# Fitting a nanobody to a DUF6966 protein

How can one binder suit both oily and charged surfaces? This site on a gammaproteobacterial DUF6966 domain-containing protein sets hydrophobic side chains, which favor burial, beside glutamates, which are costly to bury without polar partners.

Target sequence: MSDKYSAYKLVLEELVLILREYNEENWFTYFSKSLELLENNKPQASISHSLRAYGGMCSFSDELYFTGAPPVEAQRGYELRELLWQQCKDSENFLKRIFEL

Starting nanobody: EVQLVESGGGLVQPGGSLRLSCAASGFTSSILVMGWFRQAPGQEREFVALIMVRRGRTDYSDSAKGRFTISRDNAKNTVYLQMNSLKPEDTGVYFCAALAYVRSGGYSGFYSYWGQGTQVTVSS

In silico complex, binder last:
Amino acid sequence: MSDKYSAYKLVLEELVLILREYNEENWFTYFSKSLELLENNKPQASISHSLRAYGGMCSFSDELYFTGAPPVEAQRGYELRELLWQQCKDSENFLKRIFEL
Amino acid sequence: EVQLVESGGGLVQPGGSLRLSCAASGFTSSILVMGWFRQAPGQEREFVALIMVRRGRTDYSDSAKGRFTISRDNAKNTVYLQMNSLKPEDTGVYFCAALAYVRSGGYSGFYSYWGQGTQVTVSS
Repeated sequence: MSDKYSAYKLVLEELVLILREYNEENWFTYFSKSLELLENNKPQASISHSLRAYGGMCSFSDELYFTGAPPVEAQRGYELRELLWQQCKDSENFLKRIFEL
Repeated sequence: EVQLVESGGGLVQPGGSLRLSCAASGFTSSILVMGWFRQAPGQEREFVALIMVRRGRTDYSDSAKGRFTISRDNAKNTVYLQMNSLKPEDTGVYFCAALAYVRSGGYSGFYSYWGQGTQVTVSS
């Protein structure tokens, strides 16, 4: 119970790392802000910030390419994008809930 | 065909240790997360530990923190759960699980896969 946001944090950290590794600098900077908010004990603000990336034109949903990455790594990045979306939309820990199925 | 096979369960005295293994086969590079769950008699299945496959970042339940360690062998597609300082309340069936992203026949999404479980009994 005390780690309600631990799975969100874990997925966010993994996404930030792959964004940095493959030079997605704008999105790396964007989601680094989400991590900062979480580390400053503002988890709701962190989630709201992350969710705003997925809406509108030129969104994270539309504008993520991983230029120069091996295809398997780019696909991993797209999967992490979707996993983060699911973690943000679910008030319960999505990873723990889906595994219980 | 996707399979998860657990091993390493058994009977141990309180304060003892066990190391569980989970061998994954039939998976492609689409596995994102692996983890361990447990179910005690008369109780619902509960989260124990998980590991993000790519970079090995981990998370633990409150009851597991400080006593259990999840790890992965990068070369063997195998995850482990090292359990130390075992208590009678750790008794149960331990399940390995994996989360994968699957694309098949125009459908795509996240799927969970589960092993058959391995029994851990902590008793004097």

Every structure and binding outcome here is computed, not measured. Residues are numbered sequentially along each chain, not by an antibody scheme. Each mutant is built on and compared with the parent, the best design so far.

## 1. V33L

The binder's Val33, in CDR1, touches target Phe99. How does V33L stack up against the parent?

It is ahead in predicted binding and becomes the parent. Leu33 reaches target Leu95 as well as Phe99, and its extra bulk may improve the local fit.

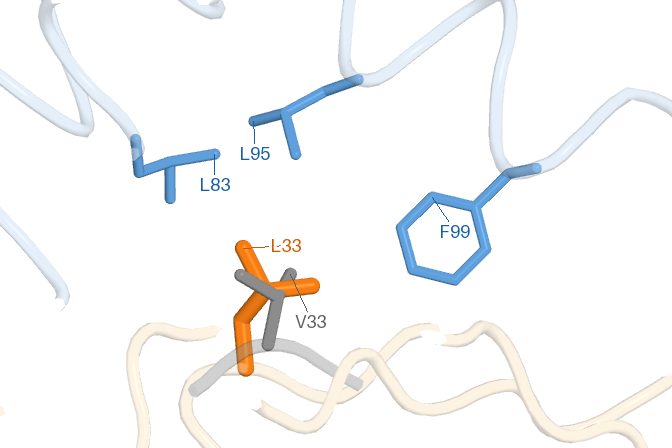
V33L, with the old side chain gray, the new one orange, and target Leu83, Leu95 and Phe99 blue. Here and below, any dashes link polar atoms that lie close in one sampled model; the text goes by what most predictions agree on, which may be fewer bonds.

## 2. R57N

Arg57 in CDR2 forms a salt bridge with target Glu13 and touches Leu17. Which way, if any, does R57N move binding?

Upward, by prediction, so the mutation is kept. Asn57 lies against target Leu10 and hydrogen-bonds to its backbone and to Glu13. A compact fit seems more useful here than charge.

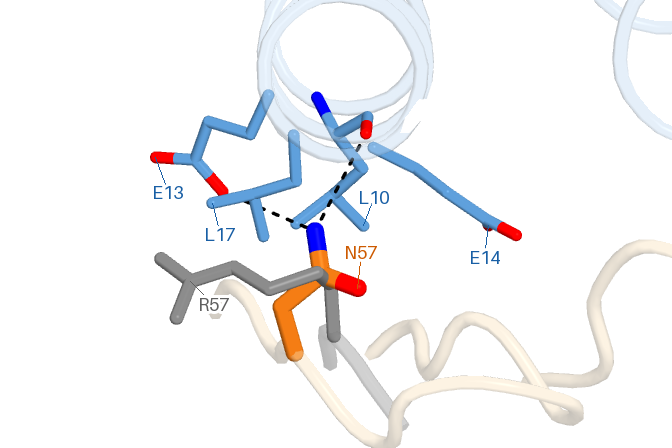
R57N beside target Leu10, Glu13, Glu14 and Leu17.

## 3. V53T

Val53 in CDR2 only grazes target Arg76. What is the impact of V53T?

Positive, the predictions say, and this mutant becomes the parent. Threonine is similar in size but adds a hydroxyl, and its new hydrogen bond to Arg76 probably explains the gain.

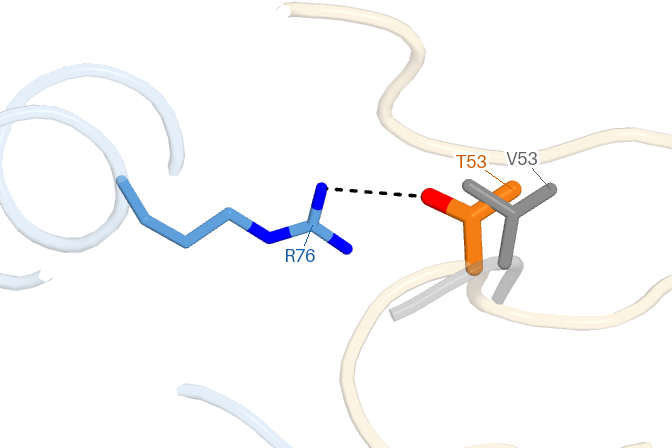
V53T beside target Arg76.

## 4. S112V

Ser112 in CDR3 hydrogen-bonds to the backbone of target Ile98 and touches Phe99. Where does S112V stand?

About level in computed binding, so serine stays. Valine rests against both residues, perhaps making up for the lost bond with hydrophobic contact.

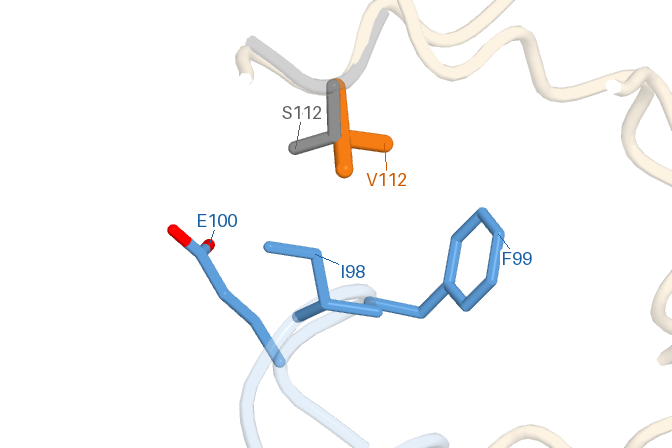
S112V beside target Ile98, Phe99 and Glu100.

## 5. M52L

Met52 in CDR2 nestles among target Leu10, Val11 and Glu14. Does M52L hold on more tightly?

No, its predicted grip loosens greatly. Leucine keeps the other two contacts but misses Val11, suggesting that a branched chain cannot reach where slender methionine does.

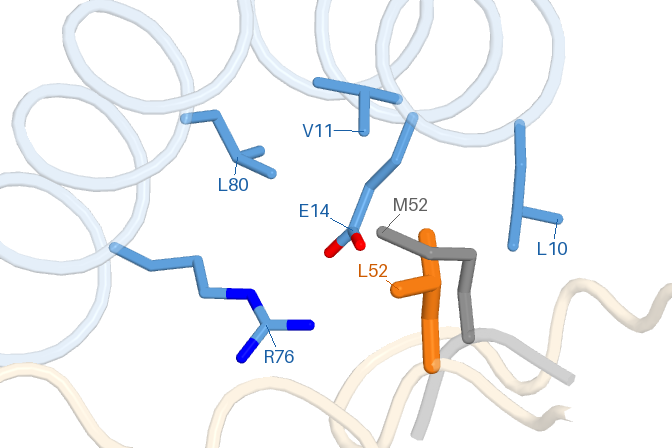
M52L near target Leu10, Val11 and Glu14.

## 6. L32Q

Leu32 in CDR1 touches target Glu79, and its backbone hydrogen-bonds to Arg76. How does L32Q compare with the parent?

It falls far behind in modelled binding. Glutamine adds hydrogen bonds to both residues, but binder Thr53 loses its bond to Arg76. The additions apparently cannot repay that loss and the missing leucine packing.

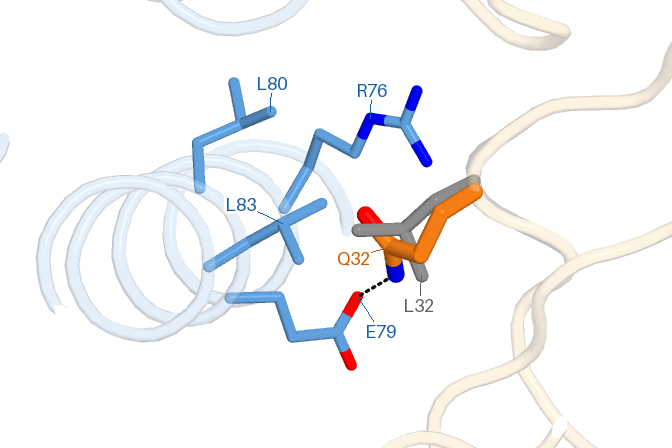
L32Q near target Arg76, Glu79, Leu80 and Leu83.

## 7. L50F

Leu50 in CDR2 sits against target Ala7, Leu10 and Phe99. In what direction, if any, does L50F shift binding?

Sharply downward, as computed. No reliable bound arrangement emerges, so the new contacts are unknown. The ring may be too large for this hydrophobic space.

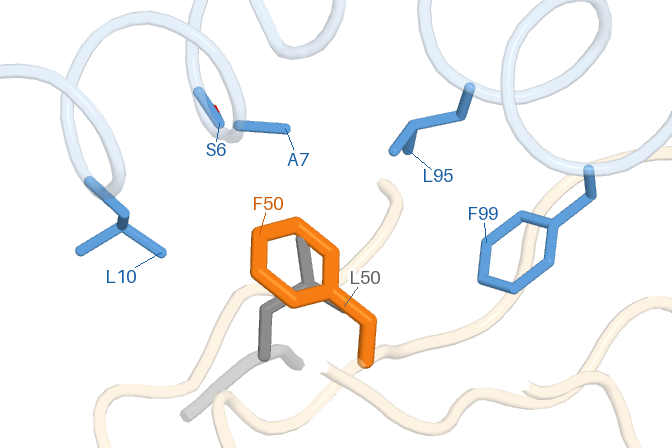
L50F near target Ala7, Leu10 and Phe99.

## 8. R55K

Arg55 in CDR2 forms salt bridges with target Glu14, Glu21 and Glu73 and lies along Leu17 and Ile18. How does R55K affect binding?

Negatively, by prediction. Lysine retains only the Glu21 bridge and loses Ile18. Its single amino group probably cannot span several carboxylates as arginine's broad tip can.

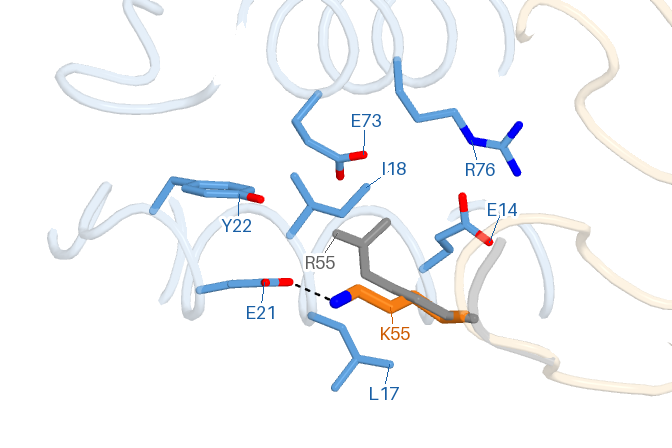
R55K among target Glu14, Leu17, Ile18, Glu21 and Glu73.

## 9. R55T

The parent still has Arg55 bridging three target glutamates. Where does R55T rank?

Far behind in predicted binding. Threonine merely touches target Glu14, although binder Arg54 picks up a bridge to Glu21. Losing both charge and reach plausibly costs more than switching to lysine.

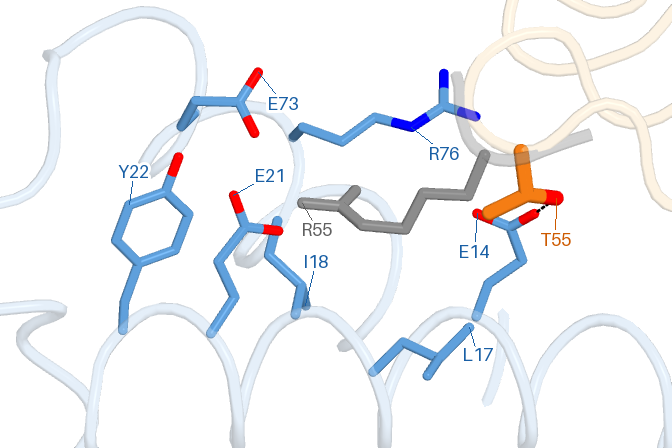
R55T near target Glu14, Glu21 and Glu73.

## 10. S30T

Ser30 in CDR1 just brushes target Glu79. Does S30T grip more tightly?

Seemingly not; the modelled grip stays similar, and serine remains. Threonine finds no lasting contact, so this position appears peripheral.

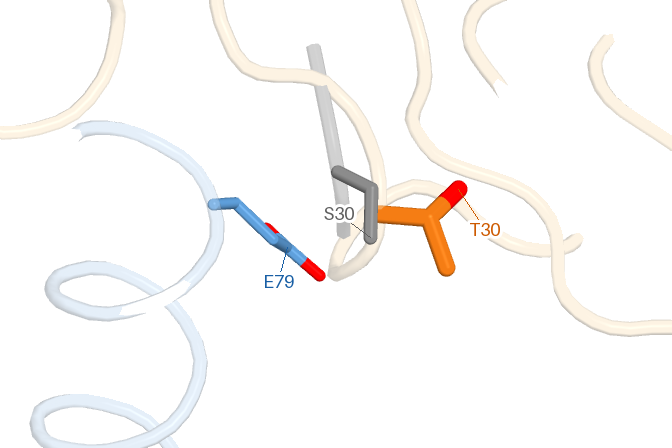
S30T near target Glu79.

## 11. F110I

Phe110 in CDR3 covers target Glu82, Leu83 and Gln86. How does F110I measure up?

It trails the parent in computed binding. Isoleucine touches the same three residues, though perhaps less fully than a flat ring. Elsewhere, binder Arg55 loses contact with target Leu17.

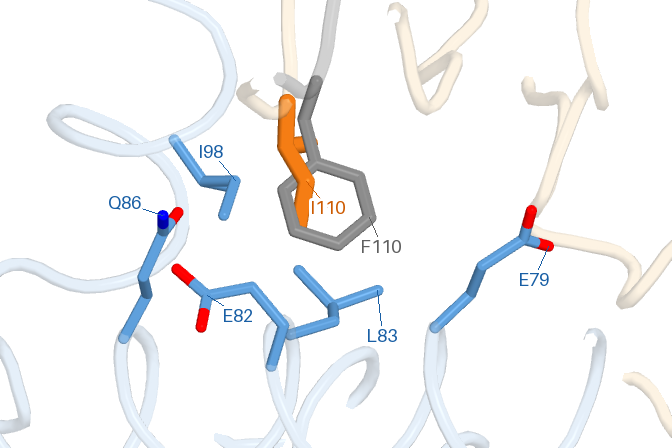
F110I beside target Glu82, Leu83 and Gln86.

## 12. M52R

Binder Met52 contacts target Leu10, Val11 and Glu14. Which way, if any, does M52R push binding?

Steeply downward in the predictions, which give no trustworthy placement. Despite the nearby glutamate, arginine probably forces charge and bulk into a snug, largely hydrophobic spot.

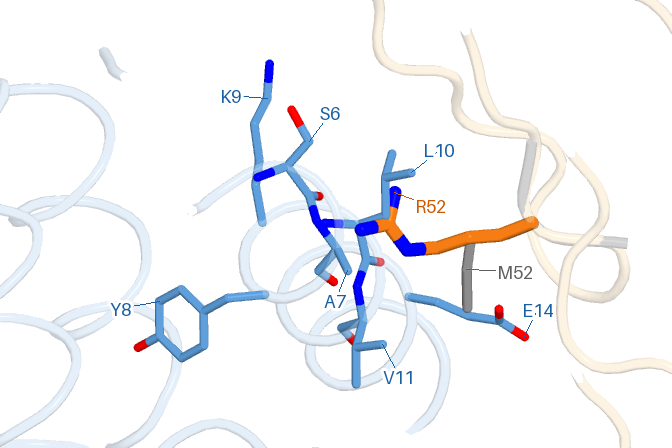
M52R laid onto the parent's pose, near target Leu10, Val11 and Glu14.

## 13. T53Y

Binder Thr53 hydrogen-bonds to target Arg76. What effect does T53Y have?

A negative one on predicted binding. Tyrosine makes no stable contact, and binder Leu32 also loses its backbone bond to Arg76. The ring likely carries the hydroxyl too far out.

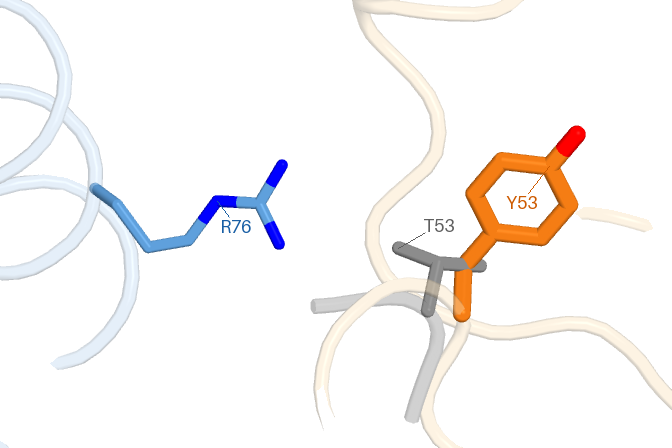
T53Y near target Arg76.

## 14. L99W

The binder's Leu99, in CDR3, meets target Leu83, Ile98 and Phe99. Where does L99W stand against the parent?

Behind it in modelled binding. Tryptophan only skims target Leu83, Gln86 and Gln87, while binder Ile31 and Leu32 lose their backbone bonds to Arg76. Its bulk may displace CDR1.

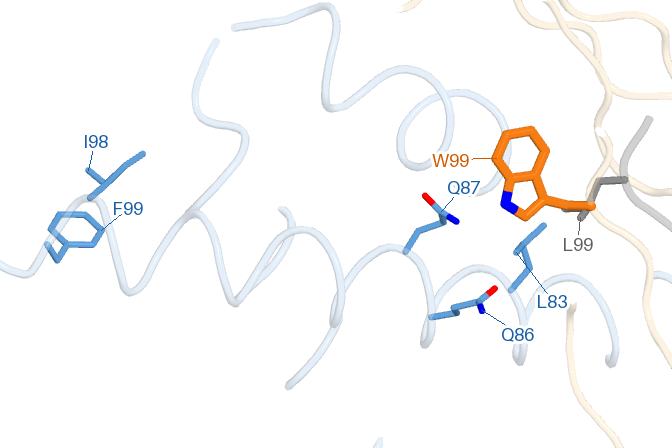
L99W near target Leu83, Gln86, Gln87, Ile98 and Phe99.

## 15. L33W

Binder Leu33 now touches only target Phe99. Does L33W hold the target more firmly?

Apparently not; the predicted hold is similar, and leucine stays. Tryptophan has no consistent target contact, while other contacts come and go. Direct contacts thus do not explain why both larger residues outdo valine.

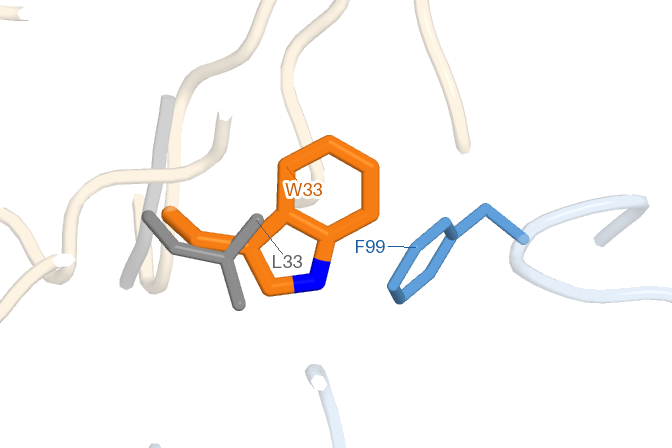
L33W near target Phe99.

## 16. N57P

Binder Asn57 touches target Leu10 and hydrogen-bonds to its backbone and to Glu13. How does N57P stack up?

Roughly level in computed binding, leaving the parent unchanged. Proline rests against target Glu13, Glu14 and Leu17, so close packing can apparently replace those bonds.

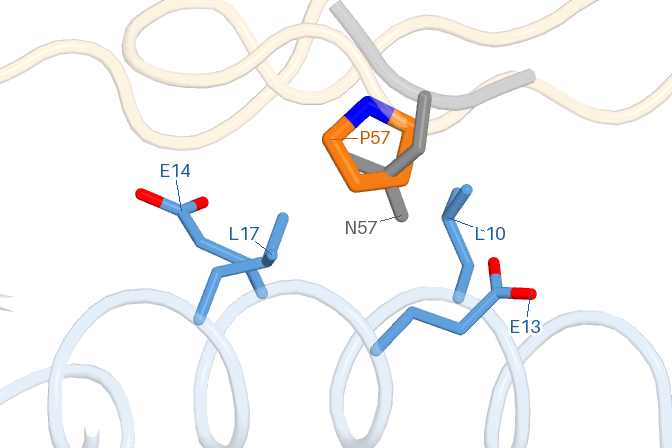
N57P beside target Leu10, Glu13, Glu14 and Leu17.

## 17. N57S

With binder Asn57 still engaging target Leu10 and Glu13, in what direction, if any, does N57S move binding?

Far downward, by prediction. Serine makes only a hydrogen bond to target Glu14, which loses its salt bridge with binder Arg55. Serine may be too small to pack as asparagine and proline do.

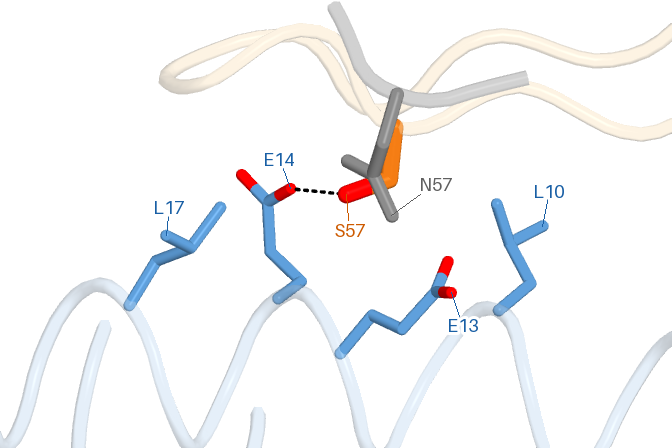
N57S near target Leu10, Glu13, Glu14 and Leu17.

## 18. F110V

Binder Phe110 spans target Glu82, Leu83 and Gln86. What is the impact of F110V?

Negative, according to the predictions. Valine keeps Leu83 and Gln86 but misses Glu82. Like isoleucine, it probably covers too little of this helix.

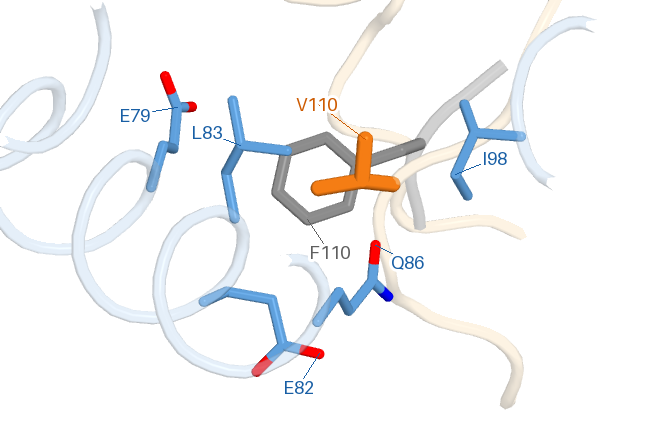
F110V beside target Glu82, Leu83 and Gln86.

## What does this target want from a binder?

The best design combines V33L, R57N and V53T. Its interface is confidently modelled, and its predicted binding is far better than the starting nanobody's.

Final sequence: EVQLVESGGGLVQPGGSLRLSCAASGFTSSILLMGWFRQAPGQEREFVALIMTRRGNTDYSDSAKGRFTISRDNAKNTVYLQMNSLKPEDTGVYFCAALAYVRSGGYSGFYSYWGQGTQVTVSS

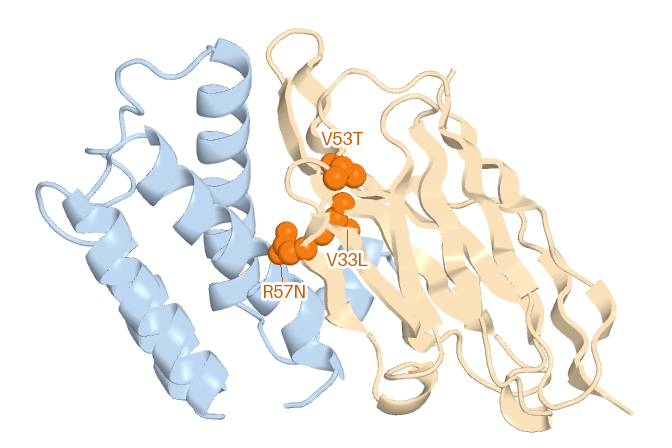
The final complex, with the target pale blue, the binder pale orange, and the side chains changed by V33L, V53T and R57N as orange spheres.

The predictions favor closely sized hydrophobic side chains on the binder: Leu50 and Leu99 around target Phe99, flexible Met52 reaching target Val11, and Leu32 and aromatic Phe110 along the helix bearing target Glu79 and Leu83. Leucine or tryptophan serves at binder position 33, while positions 30 and 112 tolerate the small changes tried.

For the charged surface, they favor binder Arg55 across the target's glutamate cluster, a small hydrogen-bonding Thr53 beside target Arg76, and a compact, well-packed asparagine or proline at 57. They disfavor larger rings at binder positions 50, 53 and 99, branching or positive charge at 52, glutamine at 32, serine at 57, and shorter side chains at 55 and 110.